Interface substitutions in a nanobody against the thioesterase THEM4

The target was acyl-coenzyme A thioesterase THEM4 from Actinomycetota.

Target sequence: MKVAADGTIPEHHPNCLGCGSQNPAGMGLRLRVDGDLLRGTITFDRRHEGAPGIVHGGAVATVLDDSLGSLLIVLGTPAVTANLNVSFRAPALLERPMQIEAWAVGRDGRKLHLHGRLLDNETVIAEAQALFLIVDVTHFESGGHALLPGWEDWSPASDPSPDA

Starting nanobody, numbered sequentially rather than by an antibody scheme: QVQLVESGGGVVQPGRSLRLSCAASGFTFDFGLIGWYRQAPGKQRELVASIGALSGTTNYADSVKGRFTISRDNSKNTMYLQMNSLKPEDTAVYYCAKKDRTPSGTIKEYWGQGTQVTVSS

Predicted starting complex, target first:
Amino acid sequence: MKVAADGTIPEHHPNCLGCGSQNPAGMGLRLRVDGDLLRGTITFDRRHEGAPGIVHGGAVATVLDDSLGSLLIVLGTPAVTANLNVSFRAPALLERPMQIEAWAVGRDGRKLHLHGRLLDNETVIAEAQALFLIVDVTHFESGGHALLPGWEDWSPASDPSPDA
Amino acid sequence: QVQLVESGGGVVQPGRSLRLSCAASGFTFDFGLIGWYRQAPGKQRELVASIGALSGTTNYADSVKGRFTISRDNSKNTMYLQMNSLKPEDTAVYYCAKKDRTPSGTIKEYWGQGTQVTVSS
């Protein structure tokens, strides 16, 4: 999986709940690289409703988790979520175009510290702090399936290193 | 601690080349915004070239486009600036910098001590 030349992040799986274009329950998350951030816009609809008119907290958490996982595509580093902490600051309203941002804070060996937030205009709706653990790509065969097409391609394509 | 150390500066004739290096310790160039800045006497510090560490996307000041190339080698934790076709106007102290986002999303900056580049006949 590689960042497109225009900075857009490809869906990592057509059936992904966050970004998958072919998932009927999908949230349609689309992200692009913007300097040191991933940025995107998302609008939730009634499929994502919790309380009347309000986005389900789990849908918010899903979009945040998928946004943080998308940083792995750019970093070229397969990893799994070990911890996701979401703080809900304000209600997320249906049918409002909202902004998502994700960035890396630090790396310590196999540990990646990733942060993100969901904004409605300038209001912070929710924030996420997450710990990801770097794994060998073969870890994703643990479900009994071969790697998905494009998942073997985790190395950074635009900036080759002698050791990468 | 976090440290950035520039090297490769010197005195050269116009039209020649220099390669600057920036070695990092205490952190890596894996994320954030990394780049080279310069400050000529009596002038404000200006961006020369940057790489978005996340995307690999490069950005150059108009005055150096086509002559300077920024690159990095993450295995050596080192960033480079290849400076070709040097002009007297390129004379400055050159600094490497790393700009990281904090958990709150604000920017924290790390700067090297600088290395002098002098272009004169």
């Amino acid at each position: 999986m590689k960042v497109a030349a225009d900075g857009t992040i490809p869906e990592h799986h057509p059936n992904c709940l966050g970004c998958g274009s072919q998932n009927p329950a999908g949230m349609g998350l689309r992200l692009r690289v913007d300097g040191d951030l991933l940025r995107g816009t998302i609008t939730f609809d009634r499929r994502h409703e919790g309380a009347p008119g309000i986005v389900h907290g789990g849908a918010v958490a899903t979009v945040l988790d998928d946004s943080l996982g998308s940083l792995l595509i750019v970093l070229g580093t397969p990893a799994v979520t070990a911890n996701l902490n979401v703080s809900f600051r304000a209600p997320a309203l249906l049918e409002r175009p909202m902004q998502i941002e994700a960035w890396a804070v630090g790396r310590d060996g196999r540990k990646l510290h990733l942060h993100g937030r969901l904004l409605d205009n300038e209001t912070v709706i929710a924030e996420a702090q997450a710990l990801f653990l770097i794994v060998d790509v073969t870890h994703f065969e643990s479900g009994g399936h071969a790697l998905l097409p494009g998942w073997e391609d985790w190395s950074p394509a635009s900036d080759p290193s002698p050791d990468a | 601690q976090v440290q950035l150390v520039e090297s490769g500066g010197g005195v050269v004739q116009p039209g020649r080349s220099l390669r600057l290096s920036c070695a990092a310790s205490g952190f890596t160039f894996d994320f954030g915004l990394i780049g080279w800045y310069r400050q000529a006497p009596g002038k404000q510090r200006e961006l020369v070239a940057s790489i978005g560490a996340l995307s690999g996307t490069t950005n150059y000041a108009d005055s150096v486009k086509g002559r300077f190339t920024i690159s990095r080698d993450n295995s050596k934790n080192t960033m480079y600036l290849q400076m070709n076709s040097l002009k007297p106007e390129d004379t400055a102290v050159y600094y490497c910098a790393k700009k990281d986002r904090t958990p709150s999303g604000t920017i924290k900056e790390y700067w090297g001590q600088g290395t002098q580049v002098t272009v004169s006949s």

All structures were predicted, and every outcome came from comparing modelled interfaces rather than from measurement.

Carrying p.Arg101Tyr in CDR3, the binder was predicted to bind worse than the starting design, which served as the first template. Its Arg101 had formed a salt bridge with target Asp36 and rested against that residue, Leu37 and Trp103, despite the like charge of target Arg39 nearby. The variant could not be placed reliably on the target, perhaps because a neutral ring cannot replace the charge pairing.

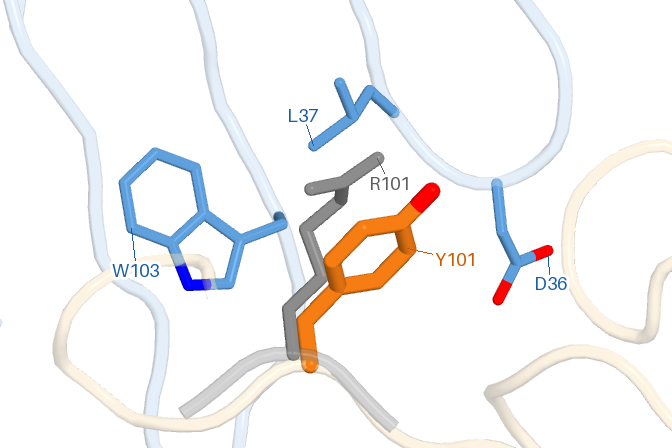
The p.Arg101Tyr substitution, with the old side chain in gray, the new one in orange and target Asp36, Leu37 and Trp103 in blue. The close-ups each come from a single predicted structure, whose polar contacts are dashed; a bond that most other predictions lack is treated as absent in the text.

Checked in silico, p.Arg101Trp looked like a downgrade from the template. Tryptophan offered a larger nonpolar face for target Leu37 and Trp103, but again no dependable binding arrangement emerged. The two variants together suggested that aromatic bulk was a poor exchange for a long, flexible, positive side chain beside target Asp36, and Arg101 stayed.

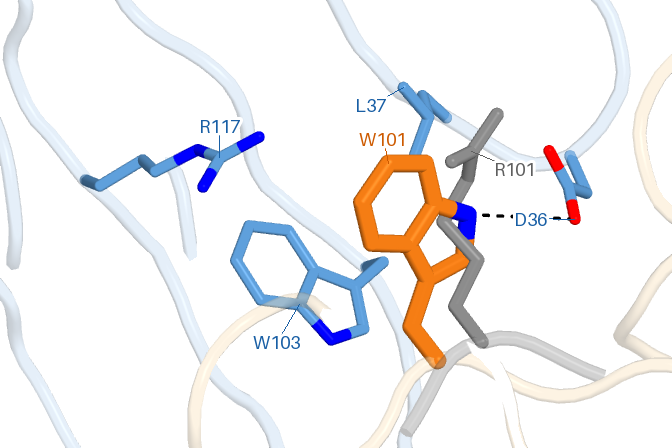
The p.Arg101Trp substitution beside target Asp36, Leu37, Trp103 and Arg117.

The CDR2 pair p.Gly52Asn and p.Ser55Gln was predicted to be beneficial for binding relative to the template. Gly52 had only grazed target Gly35, whereas Asn52 formed a hydrogen bond to its backbone. Gln55 lay against target Val33, as serine had, and binder Leu54 gained contact with target Asp36 and Leu37. Because the substitutions came together, neither could be credited alone. Both passed into the new template.

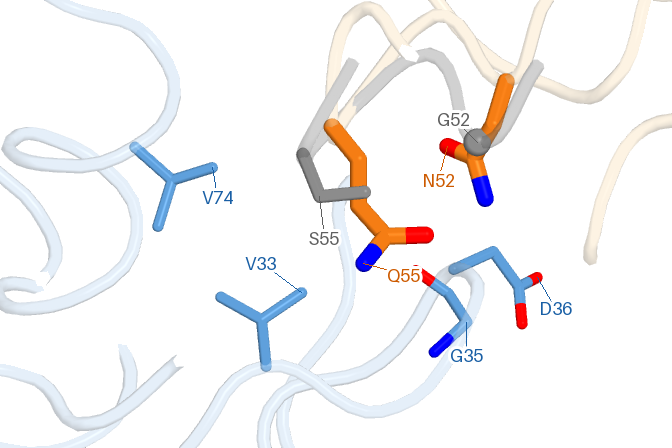
The p.Gly52Asn and p.Ser55Gln substitutions with target Val33, Gly35, Asp36 and Val74.

Against the target, the p.Leu54Arg form performed far worse than the template in the prediction. In CDR2, Leu54 had nestled among target Leu37, Leu71, Val74 and Leu75, with Asp36 alongside. The variant had no trustworthy placement, probably because burying a charge in this largely hydrophobic patch was costly even with an aspartate nearby. Leucine was retained.

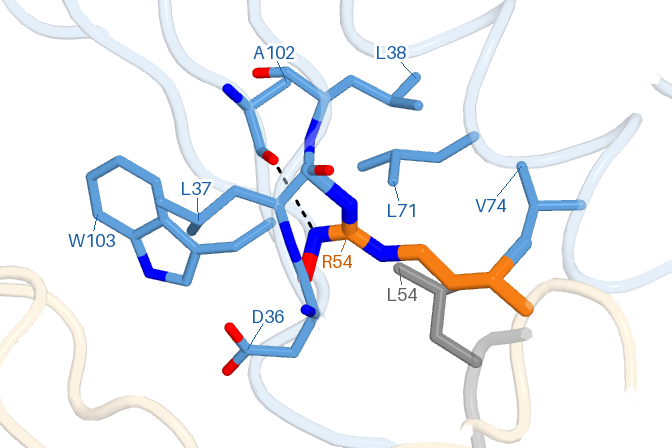
The p.Leu54Arg substitution among target Asp36, Leu37, Leu38, Leu71 and Val74.

With p.Gln55Asn, predicted affinity for the target was maintained at about the template's level. Asparagine kept the amide on a side chain shorter by one methylene group, and it still touched target Val33. The extra reach therefore seemed unimportant at this CDR2 position, and the template kept Gln55.

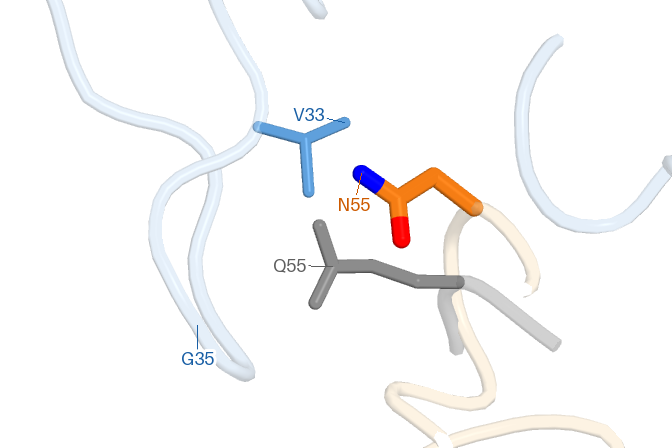
The p.Gln55Asn substitution near target Val33 and Gly35.

According to the prediction, p.Pro103Tyr in CDR3 made the binder better than the template at holding the target. Proline had touched Val105 and His115 on the target's strands. Tyrosine preserved those contacts, reached target Gln129 and formed a hydrogen bond with target His113, alongside a backbone hydrogen bond to His115. A long ring with a polar tip plausibly suited this partly polar surface. Elsewhere, binder Asp30 and Asn52 settled against target Leu75 and Gly35, respectively, while binder Phe31 and Arg101 lost their packing against target Arg107 and Asp36. This variant became the template.

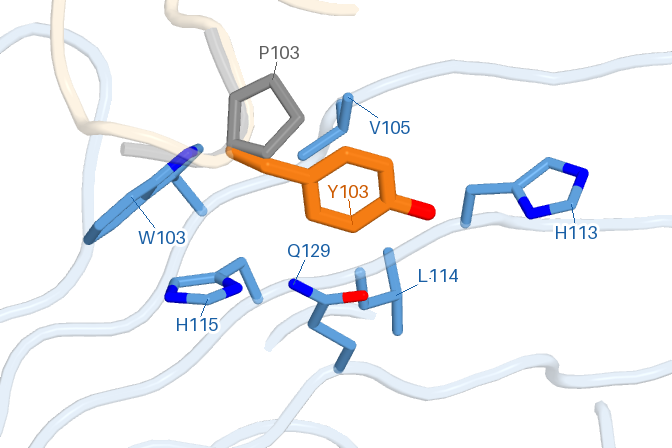
The p.Pro103Tyr substitution with target Val105, His113, His115 and Gln129.

Carrying p.Asn52Asp, the binder was expected to bind far worse than the template. Asn52 had lain against target Gly35 and bonded to its backbone, but the variant yielded no credible complex. Aspartate has nearly the same shape as asparagine, so its negative charge, brought close to target Asp36 and the neighbouring backbone, was the likely difficulty. The substitution was dropped.

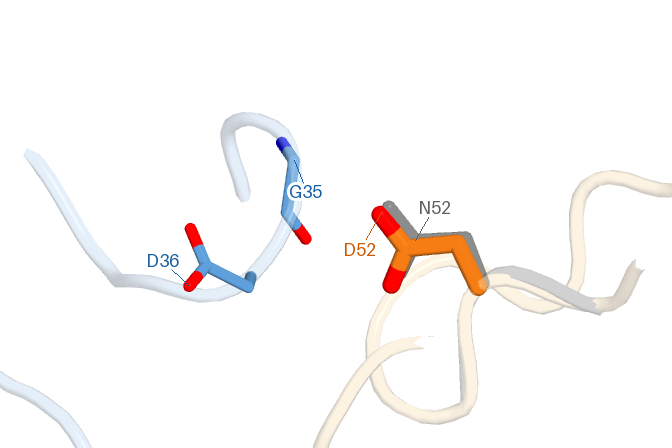
The p.Asn52Asp variant laid onto the template's pose, beside target Gly35 and Asp36.

Examined computationally, p.Tyr103Thr appeared to be a step down from the template. The short threonine retained only the contact with target Val105, giving up those with His113, His115 and Gln129. Binder Asp30 and Asn52 also lost their packing against target Leu75 and Gly35. In this template, threonine seemed too small to replace what tyrosine supplied, and it was not adopted.

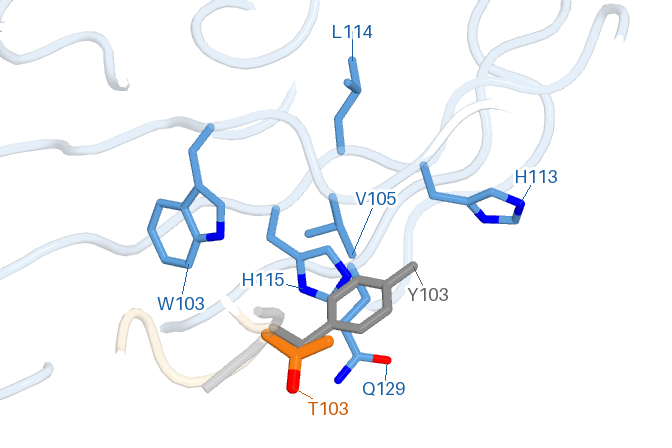
The p.Tyr103Thr substitution facing target Val105, His113, His115 and Gln129.

Relative to the template, p.Tyr103Gln was computed to be detrimental to binding. Glutamine kept both the packing and the backbone hydrogen bond with target His115, but no longer engaged Val105, His113 or Gln129, and binder Asp30 parted from target Leu75. A flexible polar chain apparently covered these strands less well than the ring, so Tyr103 remained.

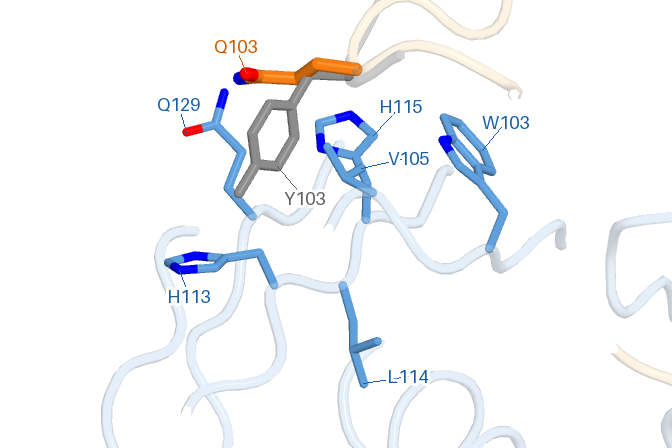
The p.Tyr103Gln substitution beside target Val105, His113, His115 and Gln129.

Modelled against the target, the p.Phe31Trp form performed worse than the template. In CDR1, Phe31 had lain along the target strand at Ala104, Val105 and Gly106. Tryptophan kept these neighbours and added target Leu75, Arg107 and Leu112, while binder Asp30 lost its own contact with Leu75. The contacts did not readily explain the decline, although the larger ring may have disturbed the loop's fit. Phenylalanine was kept.

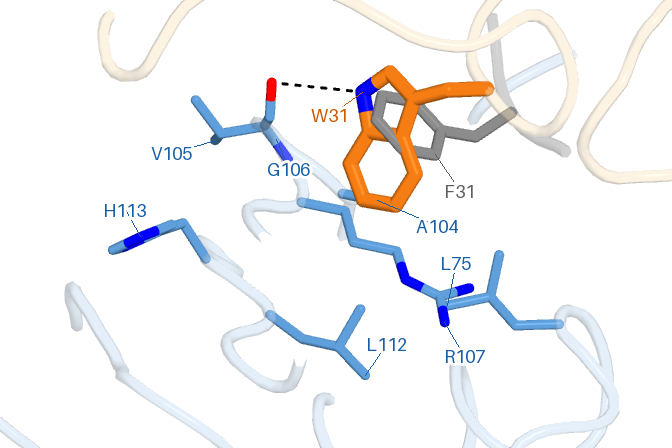
The p.Phe31Trp substitution with target Leu75, Ala104, Val105, Gly106, Arg107 and Leu112.

With p.Tyr103Met, computed affinity for the target worsened relative to the template. Methionine reached target Val105 and Gln129 and preserved the backbone hydrogen bond to His115, but it lost the packing against His115 and the hydrogen bond to His113. Binder Asp30 again left target Leu75. Length and hydrophobicity alone seemed insufficient to stand in for tyrosine, and the template was unchanged.

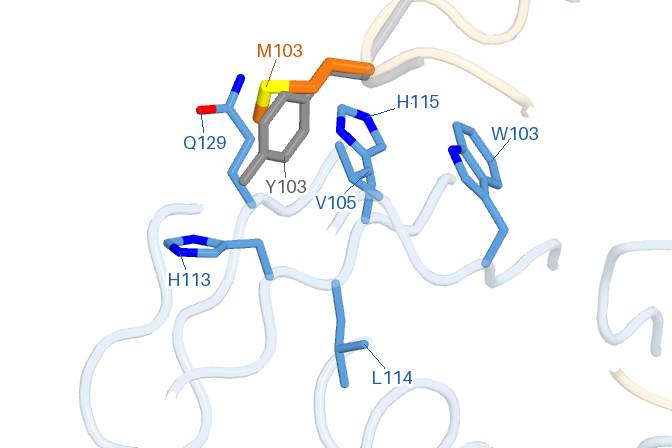
The p.Tyr103Met substitution near target Val105, His113, His115 and Gln129.

In the prediction, p.Asp30Tyr in CDR1 left the binder worse than the template at holding the target. Asp30 had touched target Leu75 and formed a salt bridge with target Arg107. Tyrosine leaned against Arg107 but preserved neither interaction, and binder Asn52 lost its packing against target Gly35. The arginine was probably better served by an opposite charge than by a ring, and Asp30 stayed.

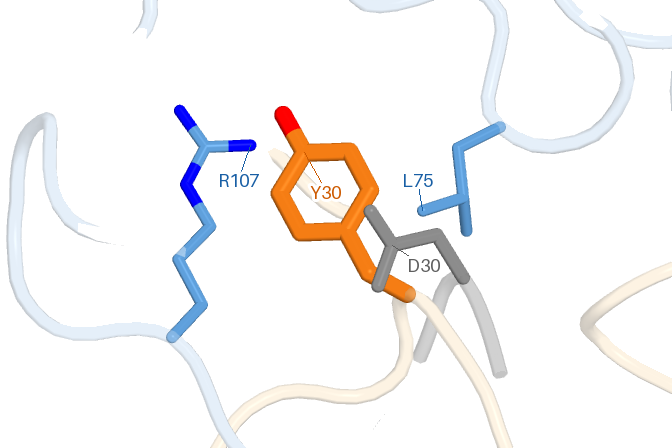
The p.Asp30Tyr substitution beside target Leu75 and Arg107.

Carrying both p.Phe31Gln and p.Leu54Val, the binder was predicted to bind far worse than the template. Phe31 had covered target Ala104 through Gly106, and Leu54 had met target Val33, Asp36, Leu37, Leu71 and Val74. The variant's position on the target was too uncertain to interpret. Each substitution removed nonpolar surface, which could account for the result, but their shares could not be separated. Neither was carried forward.

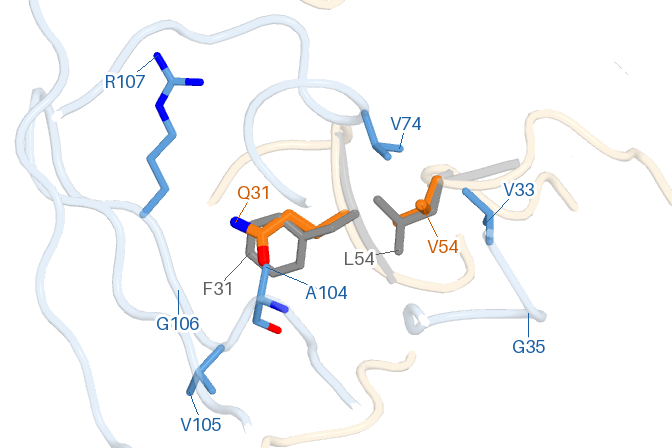
The variant with p.Phe31Gln and p.Leu54Val laid onto the template's pose, with target Val33, Val74 and Ala104 through Arg107.

Assessed in silico, p.Asp30Val looked like a large downgrade from the template. Valine might have suited target Leu75, but it could not reproduce the salt bridge to target Arg107, and no reliable complex was obtained. This supported a role for the negative charge, although it did not explain why the loss was larger than with tyrosine. Aspartate was again retained.

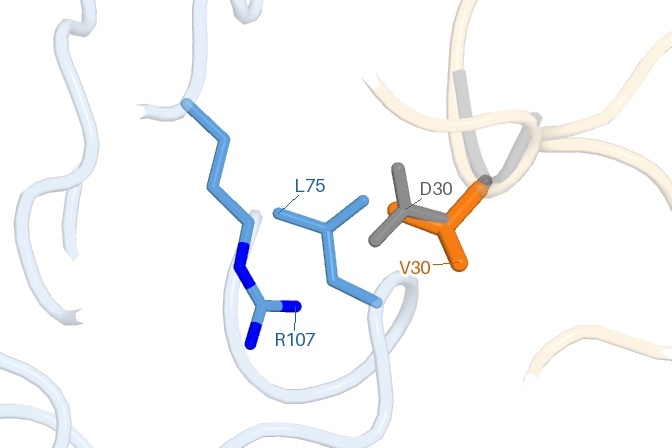
The p.Asp30Val substitution near target Leu75 and Arg107.

The CDR2 substitution p.Asn52Tyr was predicted to be strongly beneficial for binding relative to the template. Tyrosine gave up the hydrogen bond to the backbone of target Gly35 and instead lay against both Gly35 and Asp36. That bond was thus dispensable, and a broad, uncharged ring seemed to fit this target loop better than a small amide or a carboxylate. The variant became the template.

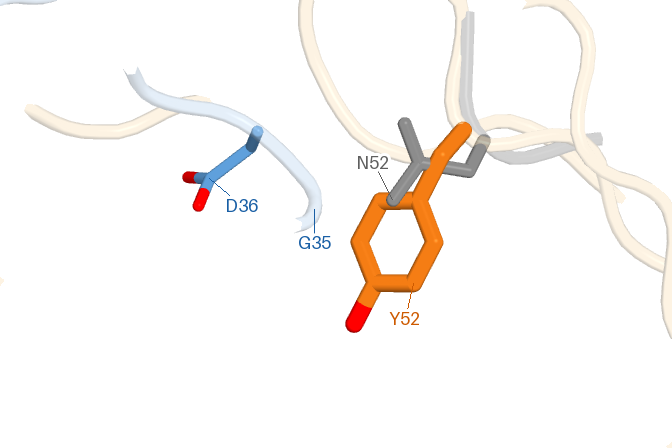
The p.Asn52Tyr substitution beside target Gly35 and Asp36.

Against the target, the form combining p.Gly56Ala in CDR2 with p.Arg101Ser in CDR3 was computed to perform far worse than the template. Gly56 had only brushed target Ala157, whereas Arg101 had paired with target Asp36 and rested on Leu37 and Trp103. No convincing binding mode was found. Removal of the arginine was a plausible cause, given the earlier variants at that position, but alanine might also have strained CDR2. Both substitutions were discarded.

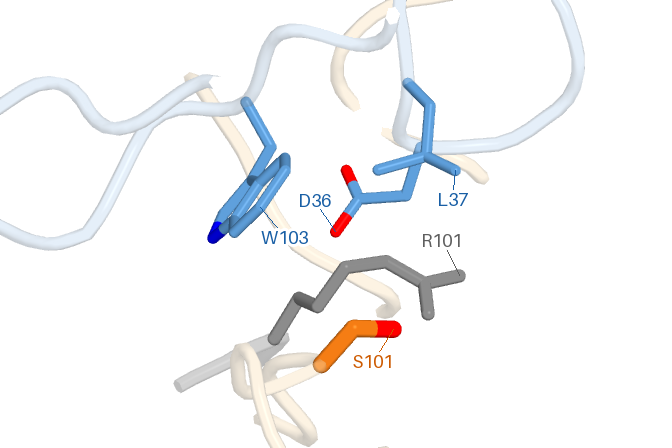
The p.Arg101Ser substitution with target Asp36, Leu37 and Trp103.

When p.Tyr103Thr was introduced into the template containing Tyr52, predicted affinity was roughly maintained. Threonine lost the packing against target His115 and Gln129 but kept the Val105 contact and, this time, the backbone hydrogen bond to His115. Binder Leu54 also gained contact with target Val33, and Tyr103 in this template had no hydrogen bond to target His113 to lose. These differences may explain why a previously unfavorable substitution was now neutral. The template kept Tyr103.

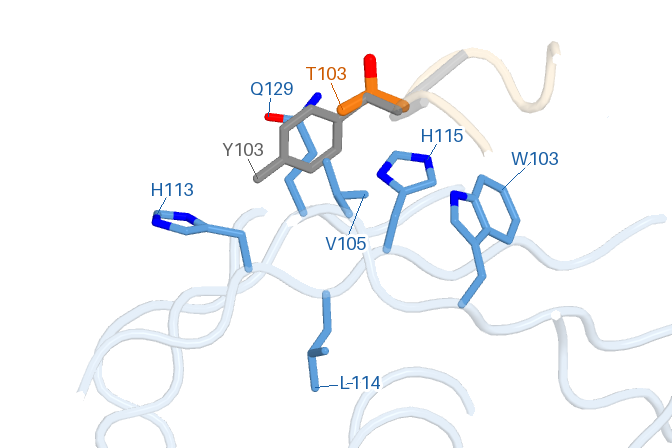
The p.Tyr103Thr substitution in the Tyr52 template, with target Val105, His113, His115 and Gln129.

The best design overall differed from the start by p.Gly52Tyr, p.Ser55Gln and p.Pro103Tyr. It was predicted to bind far better than the starting nanobody, and its interface was modelled with confidence.

Final sequence: QVQLVESGGGVVQPGRSLRLSCAASGFTFDFGLIGWYRQAPGKQRELVASIYALQGTTNYADSVKGRFTISRDNSKNTMYLQMNSLKPEDTAVYYCAKKDRTYSGTIKEYWGQGTQVTVSS

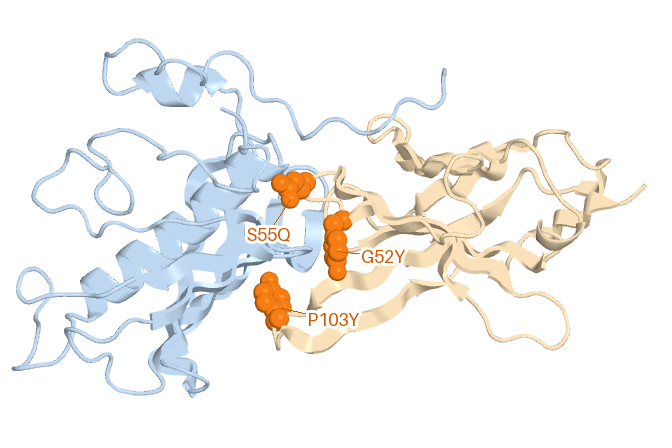
The whole final complex, with the target in pale blue, the binder in pale orange and the side chains that differ from the start as orange spheres.

Taken together, the predictions favored a binder that matched the target's charges and covered its nonpolar surfaces with side chains of suitable size. They favored an acid at binder position 30, opposite target Arg107, and arginine at 101, opposite target Asp36. Phenylalanine suited position 31, along target Ala104 through Gly106, and leucine suited position 54, against target Leu37, Val74 and Leu75. The clearest gain came from a neutral aromatic ring at position 52, over target Gly35 and Asp36. Tyrosine was also favored at position 103, across target Val105, His115 and Gln129, although threonine did about as well once Tyr52 was present. Position 55 accepted either amide beside target Val33.

The final interface also included a salt bridge from framework Arg72 to target Asp159, contact between binder Thr58 and target Pro160, and a backbone hydrogen bond from binder Thr102 to target Trp103, none of which was tested by substitution. Among the positions that were varied, the predictions argued against neutral replacements for Asp30 or Arg101, a negative charge at 52, a positive charge at 54, a larger ring at 31, and reducing the nonpolar surface at 31 and 54 together.